Scientist: The surface this antibody Fv covers on HPr, a phosphocarrier protein from Actinomycetes, takes in parts of two helices, a strand and the loops around them.

The target sequence is: MFSKTVKVGSSVGLHARPAAKVAQAAADFAEPVTIRSEKGEPVDASSVMMLMTLAAGQGDTLIVESENEAAVRAVSYVLGKDLDI

The starting design is: VH: QVQLVESGGGVVQPGGSLRLSCAASGFTFSGSVMHWVRQVPGKGLEWVAIIVYKSSKKYYADSVQGRFTISRDNSKKTLFLRMNSLRAEDTAVYYCAKFSPPLRGRSYWGQGTLVTVSS VL: DIQMTQSPSTLSASVGDRVTITCRASQGKLKSVAWYQQKPGKAPKLLIYKVSNLASGVPSRFSGSGSGTEFTLTITSLQPEDFATYYCQQWYQGFTFGQGTKVEIK

In silico complex, binder last:
């Protein structure tokens, strides 16, 4: 199990458009990829709706986890970018 | 051990109101995402609503939007569904559910509570 | 919301048969697709999540596959305990279930 801590880069947080970009990155991998807040239960990173349930704002700390290290790196990179609306 | 127990079902007239409750135990309720799912007896499943740890993030199926309200009381580990303006097509068994597919792929459901909307 | 359409609505099979249930999404590029089994009088049980990942405690005769808009659940050697109704569910945008497939054992 690999993990990486990332601060949300999107200036509007994880609303539908940034969440869709994160979900697409996770969807490239067969292995599950999860994202959680420090105190929350993990959500499916390939689900736009589940990502939006994190209610994450810019700069919020999230933890990306997967059995596939490449998936953790790919999703973390997208999550940390300043994604447009 | 995760347990979800629904209550508050019953018979109600069209246009009436009802509040369902779901008592939760065996997990950190305040950090969880909770759902309501319904099933007309002998028919398929229909997702109804989701609520996150913060009560301000709620989403509803189109069929219930504006009529149903999902809420939670984290101190009492209880999930609620307030149903207003009930219609015959709302007759169903209502399940409290915790979908948890990450890591190990698990879902948890209560036993369901029957709501019957009839004259 | 994304609609999920299952086929067939009912299928009859014998113990030992390979059965396949199909679910089509109204929009493409989904990977958040789950499959559930439900027996009469019981709550649904998760079988498959994220298209092809086996849920905890589910026998290996169950498998899931698919991409884009078409997804399948396969049972490679049908057992008597597999007679049930099966549902797909999308998690991508909303949480919409398919209408169900009843598997009847001859």
């Amino acid at each position: 199990m690999f993990s990486k801590t990332v601060k949300v880069g999107s200036s509007v947080g994880l609303h539908a458009r940034p969440a869709a970009k994160v979900a697409q990155a996770a969807a490239d991998f067969a292995e599950p990829v999860t994202i959680r807040s420090e105190k929350g239960e993990p959500v499916d990173a390939s689900s736009v709706m589940m990502l939006m349930t994190l209610a994450a704002g810019q700069g919020d700390t999230l933890i990306v986890e997967s059995e596939n290290e490449a998936a953790v790196r790919a999703v973390s990179y997208v999550l940390g970018k300043d994604l447009d609306i | 051990q995760v347990q979800l127990v629904e209550s508050g079902g019953g018979v109600v007239q069209p246009g009436g109101s009802l509040r369902l409750s779901c008592a939760a135990s065996g997990f950190t309720f305040s950090g969880s995402v909770m759902h309501w799912v319904r099933q007309v007896p002998g028919k398929g499943l229909e997702w109804v609503a989701i609520i996150v740890y913060k009560s301000s993030k709620k989403y509803y199926a189109d069929s219930v939007q504006g009529r149903f309200t999902i809420s939670r009381d984290n101190s009492k580990k209880t999930l609620f569904l307030r149903m207003n303006s009930l219609r015959a097509e709302d007759t169903a068994v209502y399940y409290c559910a915790k979908f948890s597919p990450p890591l190990r792929g698990r879902s948890y459901w209560g036993q369901g509570t029957l709501v019957t909307v009839s004259s | 919301d994304i609609q999920m359409t299952q086929s067939p609505s009912t299928l009859s099979a014998s113990v030992g048969d390979r059965v396949t249930i199909t679910c089509r999404a109204s929009q493409g590029k989904l990977k958040s697709v789950a499959w559930y089994q439900q027996k009469p009088g019981k709550a649904p049980k998760l079988l498959i999540y994220k298209v092809s990942n086996l849920a905890s405690g589910v026998p290996s005769r169950f498998s899931g596959s698919g991409s884009g808009t078409e997804f399948t659940l396969t049972i490679t050697s049908l057992q008597p305990e597999d007679f049930a109704t099966y549902y797909c569910q999308q998690w991508y945008q909303g949480f919409t279930f398919g209408q169900g497939t009843k598997v009847e054992i001859k």

How should I read the results?

Colleague: Structures and effects on binding alike are predictions, presumably reasonable guesses, but never measurements. Numbering runs sequentially along each chain rather than by an antibody scheme. Each trial modifies the best design so far, the incumbent, and is compared with it.

Scientist: What happens with VL Tyr92 to Thr, in CDR-L3?

Colleague: It is strongly disfavored by the calculation. Tyr92 lies against the target's Val48 and makes backbone hydrogen bonds with Val48 and Met49. With Thr, the complex has no reliable placement. The tyrosine side chain may help seat that backbone.

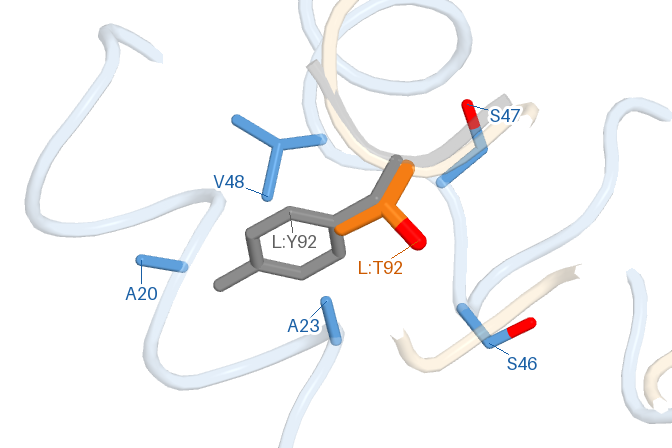
VL Tyr92 to Thr near target Ser47 and Val48, with the old side chain gray, the new one orange and target residues blue. The close-ups each come from a single predicted structure, whose polar contacts are dashed; the discussion ignores those that don't recur across predictions.

Scientist: And VH Ile50 to Tyr with VH Tyr53 to Phe, both in CDR-H2?

Colleague: The calculation disfavors the pair. Ile50 grazes the target's Met50 and Thr53, while Tyr53 rests on its Gly40. The new arrangement is uncertain, so added bulk at 50 and the missing hydroxyl at 53 are both possible causes.

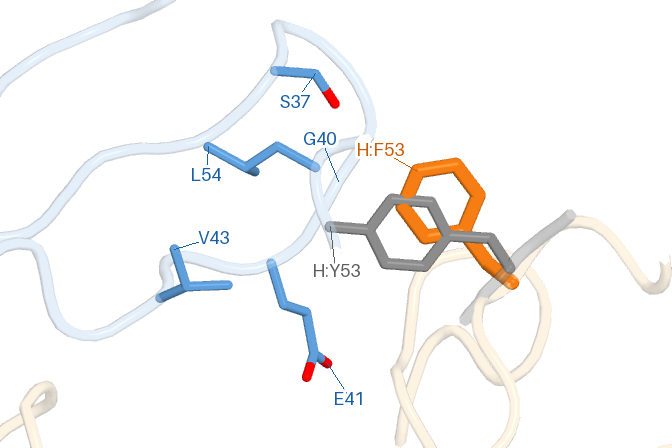
VH Tyr53 to Phe near target Ser37, Gly40 and Glu41.

Scientist: What about VL Trp91 to Phe, in CDR-L3?

Colleague: That is heavily disfavored. Trp91 covers the target's Met50 and hydrogen bonds through its backbone to Ser47. Phe yields no trustworthy binding geometry, which suggests that an aromatic ring alone is insufficient here.

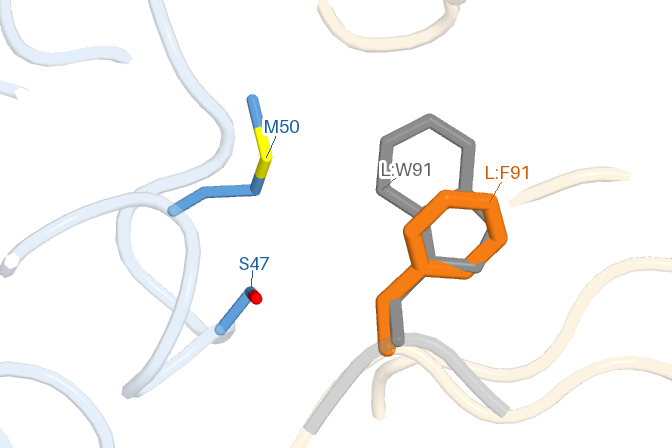
VL Trp91 to Phe near target Ser47 and Met50.

Scientist: Suppose VH Pro102 goes to Trp and VL Ser32 to Ile?

Colleague: Together they are strongly disfavored. Pro102, in CDR-H3, sits against the target's Thr34. Ser32, in CDR-L1, hydrogen bonds with its Asp44, Ser46 and Ser47. Either larger replacement could crowd the interface, but the model cannot place the complex well enough to tell.

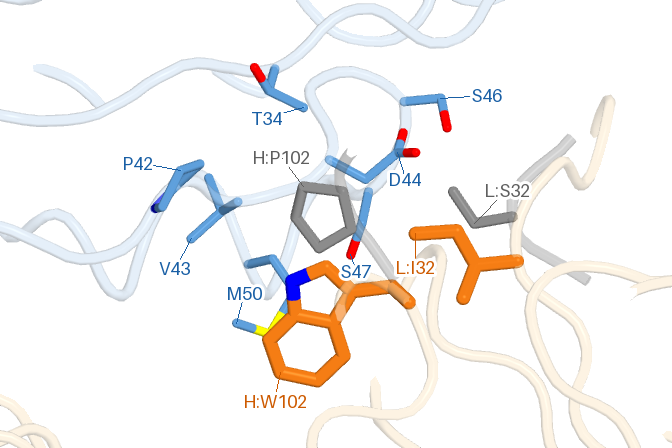
VL Ser32 to Ile and VH Pro102 to Trp near target Thr34, Asp44, Ser46 and Ser47.

Scientist: How about VL Ser32 to Arg with VL Lys50 to Gly?

Colleague: The calculation disfavors this by a wide margin, and finds no dependable arrangement. Lys50, in CDR-L2, hydrogen bonds to the backbone of the target's Ala26, Phe29 and Glu31, where a helix gives way to a loop. Exposed carbonyls suit a lysine's positive tip, which Gly lacks. Arg may also be too big for Ser32's place.

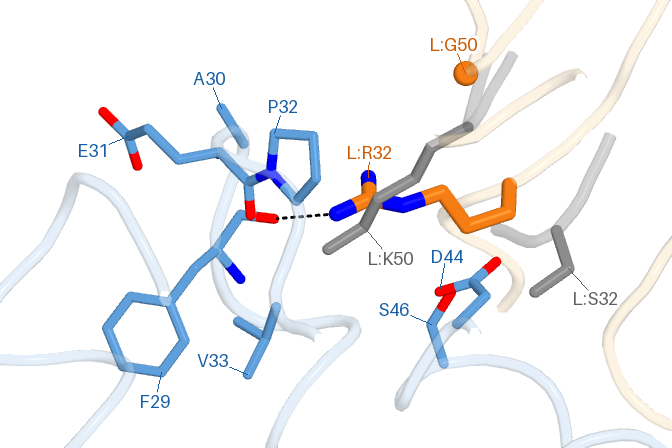
VL Ser32 to Arg and VL Lys50 to Gly near target Phe29, Glu31, Asp44 and Ser46.

Scientist: What does VH Leu103 to Phe do in CDR-H3?

Colleague: It comes out about even, so the starting design remains the incumbent. Both side chains contact the target's Met1 and Thr34. VH Tyr53 gains a hydrogen bond to the target's Ser37, without evident benefit.

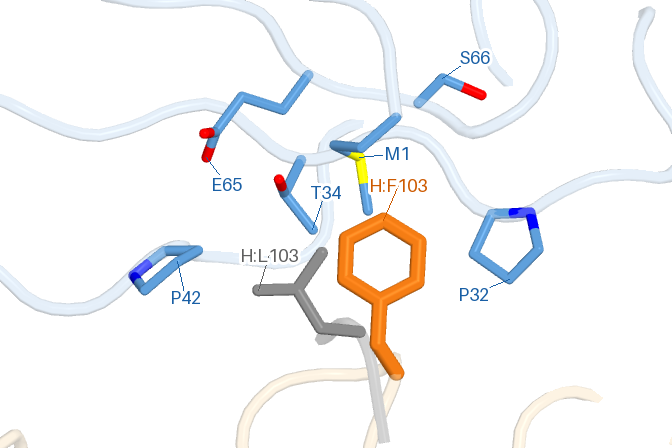
VH Leu103 to Phe near target Met1 and Thr34.

Scientist: And VL Trp91 to Tyr?

Colleague: This is strongly favored by the calculation and becomes the incumbent. Tyr gives up Trp's contact with the target's Met50, keeps the backbone bond to Ser47, and lies against Ser47 and Asp44. It also hydrogen bonds to Asp44, which VL Ser32 stops doing. Since Phe fares so poorly, a hydroxyl reaching that carboxylate is the likely advantage.

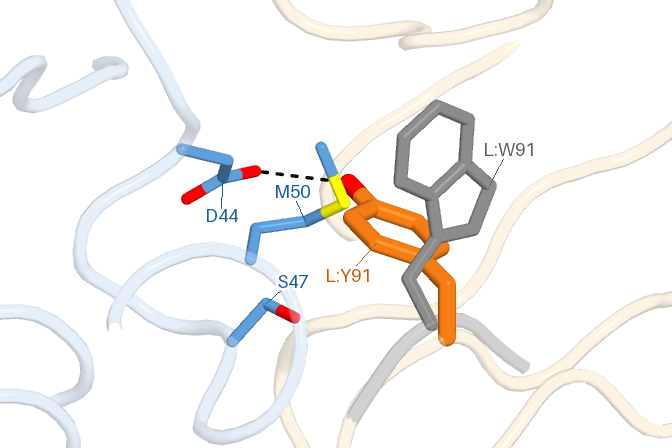
VL Trp91 to Tyr near target Asp44, Ser47 and Met50.

Scientist: What comes of VH Ser32 to Asn, in CDR-H1?

Colleague: The calculation is indifferent, and Ser stays. Its hydrogen bond to the target's Glu41 gives way to simple contact from Asn, so that bond appears replaceable.

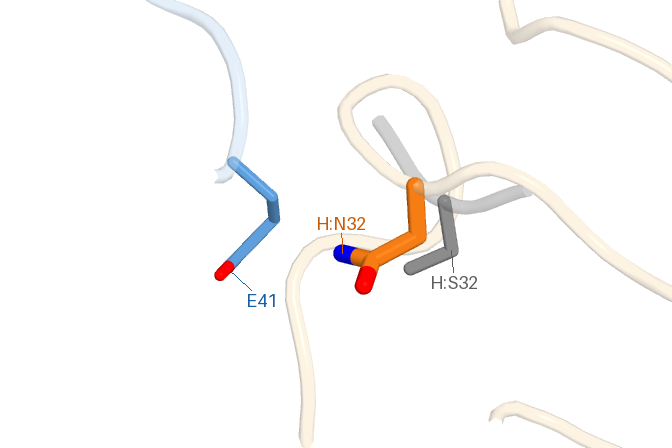
VH Ser32 to Asn near target Glu41.

Scientist: Is there any effect from VH Val52 to Thr, in CDR-H2?

Colleague: It is favored, and Thr52 joins the incumbent. Both residues sit against the target's Thr53, so the contacts don't explain the gain. A hydroxyl in place of a methyl may suit this partly polar neighbor.

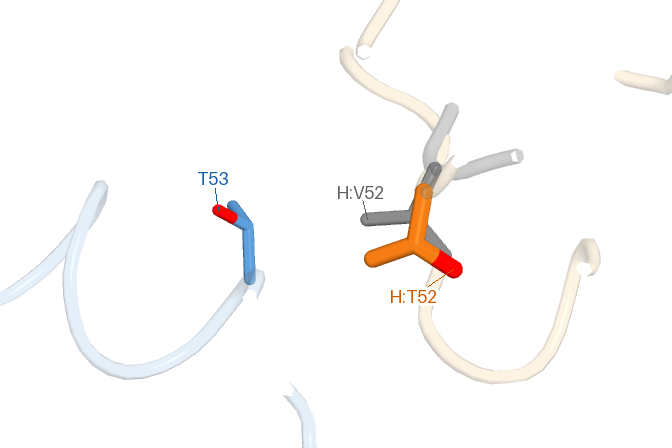
VH Val52 to Thr near target Thr53.

Scientist: What about VL Phe95 to Trp, in CDR-L3?

Colleague: The calculation disfavors it. Phe meets both Met49 and Met50 on the target's helix, whereas Trp retains only Met50. Elsewhere, VL Lys50 gains contact with the target's Ser46 and VH Pro102 loses Asp44. The smaller ring seems to fit the methionine pair better.

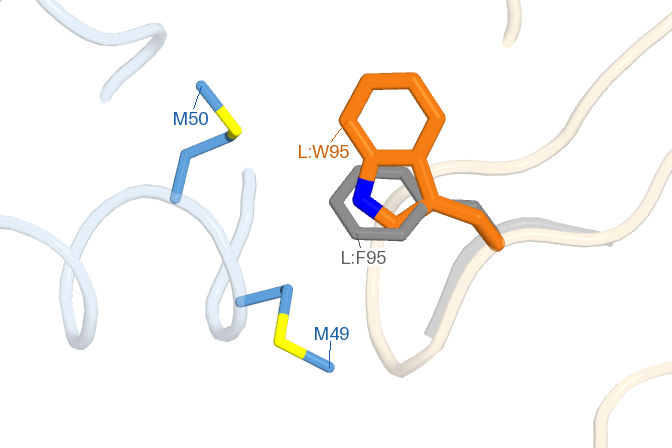
VL Phe95 to Trp near target Met49 and Met50.

Scientist: And VL Tyr49 to Ile with VL Tyr91 to Lys?

Colleague: That combination is strongly disfavored. Tyr49, a framework residue, rests on the target's Pro32, which Ile only brushes. Lys91 keeps the backbone bond to Ser47 but fails to engage Asp44, despite their opposite charges. VL Ser32 regains its bond to Asp44 while losing those to Ser46. Either missing ring could be responsible.

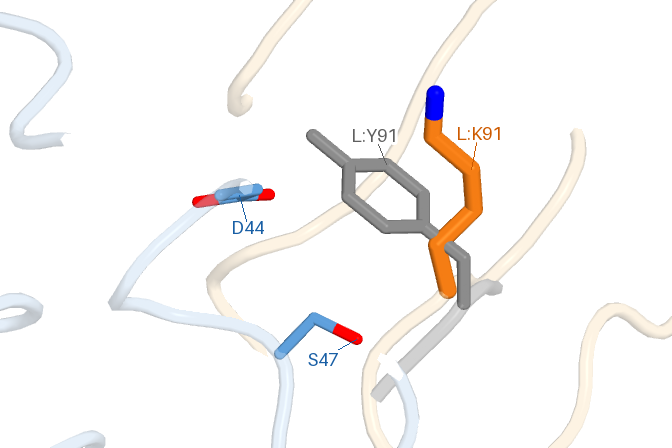
VL Tyr91 to Lys near target Asp44 and Ser47.

Scientist: How does VL Tyr49 to Val fare with VL Tyr92 to Met?

Colleague: It is heavily disfavored by the calculation. Val49 has no lasting contact with the target. Met92 preserves the backbone bonds to the target's Val48 and Met49 but loses the packing against Val48, and VL Ser32 lets go of Ser47. Backbone bonds alone seem insufficient, though the two substitutions cannot be separated.

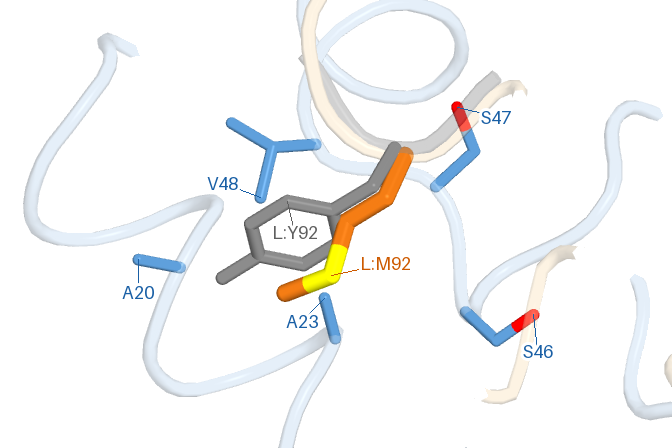
VL Tyr92 to Met near target Ser47 and Val48.

Scientist: What happens with VH Pro102 to Thr?

Colleague: It is neither favored nor disfavored, so Pro stays. In the incumbent, Pro touches the target's Thr34, Val43 and Asp44, while Thr meets Pro42 instead. A compact residue apparently has more than one way to sit here.

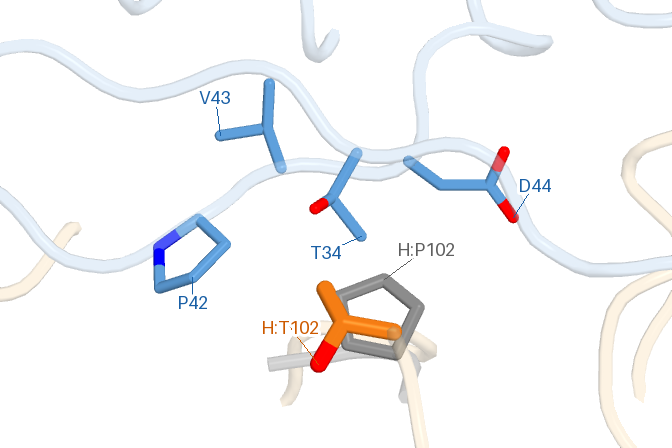
VH Pro102 to Thr near target Thr34, Pro42, Val43 and Asp44.

Scientist: And VH Ser56 to Thr with VL Tyr92 to Phe?

Colleague: The calculation strongly disfavors them. Position 56, in CDR-H2, skims the target's Ala55 either way. Phe92 now contacts the target's Ala23 and Gln24, keeping the backbone bond with Val48 but losing the packing there and the bond with Met49. VL Lys31 also loses a hydrogen bond to the target's Ala27. Those shifts cast suspicion on Phe92, without isolating it.

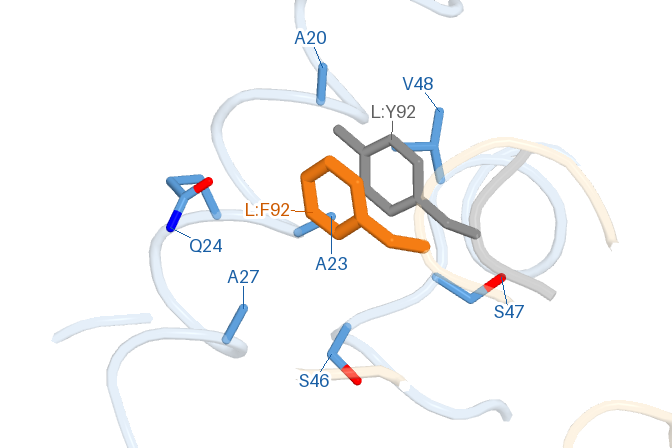
VL Tyr92 to Phe near target Ala23, Gln24 and Val48.

Scientist: What about VH Gly31 to Ser with VH Leu103 to Pro?

Colleague: The pair is favored, and both enter the incumbent. Ser31, in CDR-H1, keeps Gly's backbone bond with the target's Glu41, adds a hydrogen bond to the backbone of Lys39, and touches Gly40. Pro103 gives up Leu's contacts with Met1 and Thr34. The firmer hold on the target's loop is a plausible cause, but Pro could also help by stiffening CDR-H3.

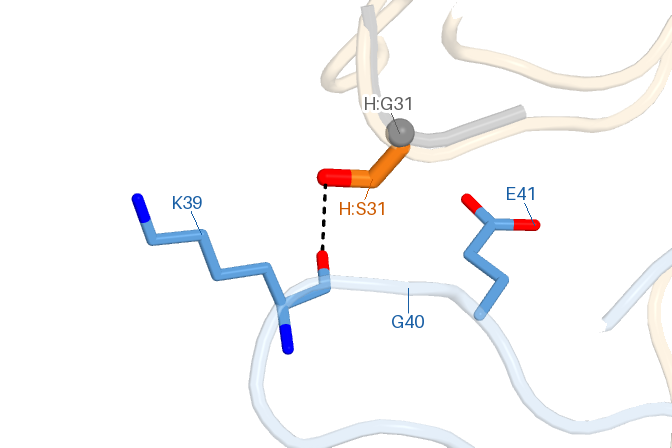
VH Gly31 to Ser near target Lys39, Gly40 and Glu41.

Scientist: Suppose VH Ser56 goes to Thr and VH Pro101 to Ala?

Colleague: The calculation sees little difference, and neither is kept. Thr56 again only skims the target's Ala55. Ala101, in CDR-H3, retains Pro's contact with the target's Pro42 and adds Val43. Thr56 being tolerated here strengthens the suspicion against VL Phe92.

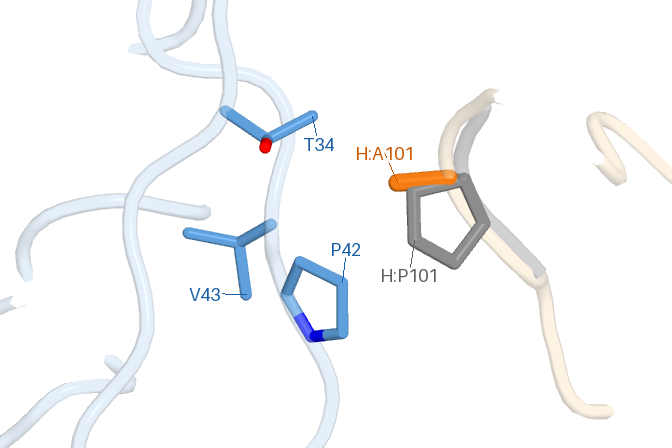
VH Pro101 to Ala near target Pro42 and Val43.

Scientist: And VL Ser32 to Ala with VL Gly94 to Arg?

Colleague: These are favored by the calculation and carried forward. Ala32 sheds Ser's hydrogen bonds to the target's Ser46 but still sits against Ser47. Arg94, in CDR-L3, lies against the target's Met49, which Gly hardly reaches, presumably using its long hydrocarbon stem. Neither can take sole credit, but the hydroxyl at 32 is dispensable in this setting.

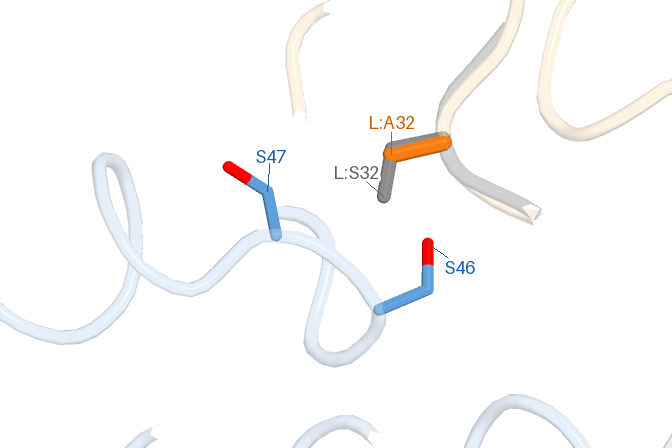
VL Ser32 to Ala near target Ser46 and Ser47.

Scientist: Which design is best overall?

Colleague: The one carrying Ser31, Thr52 and Pro103 in VH, and Ala32, Tyr91 and Arg94 in VL. It is strongly favored over the start, and its interface is predicted with confidence.

Its sequence is: VH: QVQLVESGGGVVQPGGSLRLSCAASGFTFSSSVMHWVRQVPGKGLEWVAIITYKSSKKYYADSVQGRFTISRDNSKKTLFLRMNSLRAEDTAVYYCAKFSPPPRGRSYWGQGTLVTVSS VL: DIQMTQSPSTLSASVGDRVTITCRASQGKLKAVAWYQQKPGKAPKLLIYKVSNLASGVPSRFSGSGSGTEFTLTITSLQPEDFATYYCQQYYQRFTFGQGTKVEIK

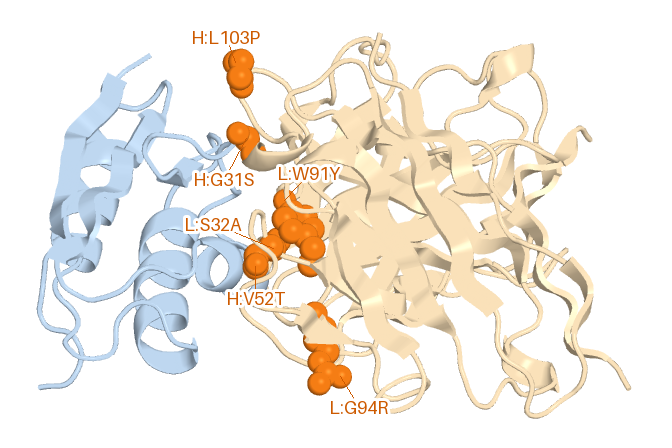
The whole final complex, with the target pale blue, the binder pale orange and side chains that differ from the start as orange spheres.

Scientist: So what does this target want from a binder?

Colleague: The predictions favor a close fit of CDR-L3 to the target's stretch from Asp44 to Met50. That means Tyr at VL 91 to hydrogen bond with Asp44, Tyr at VL 92 against Val48, and Phe at VL 95 across Met49 and Met50. They favor a small residue at VL 32, with Ala there succeeding alongside Arg at VL 94.

Around that core, the best design keeps VL Tyr49 against the target's Pro32 and VL Lys50 bonded to the backbone near Phe29, though neither is tested alone. VH Lys98, never varied, forms a salt bridge with the target's Glu41. The predictions also favor Thr at VH 52 beside the target's Thr53, and Ser at VH 31 on its Lys39 to Glu41 loop, in company with VH Pro103. Modest changes at VH 32, 56, 101 and 102 appear tolerated.

They argue against Phe at VL 91, Trp at VL 95 and every replacement tried for VL Tyr92. On evidence from paired substitutions only, they also discourage bulky residues at VL 32 and trading VL Tyr49 for an aliphatic side chain.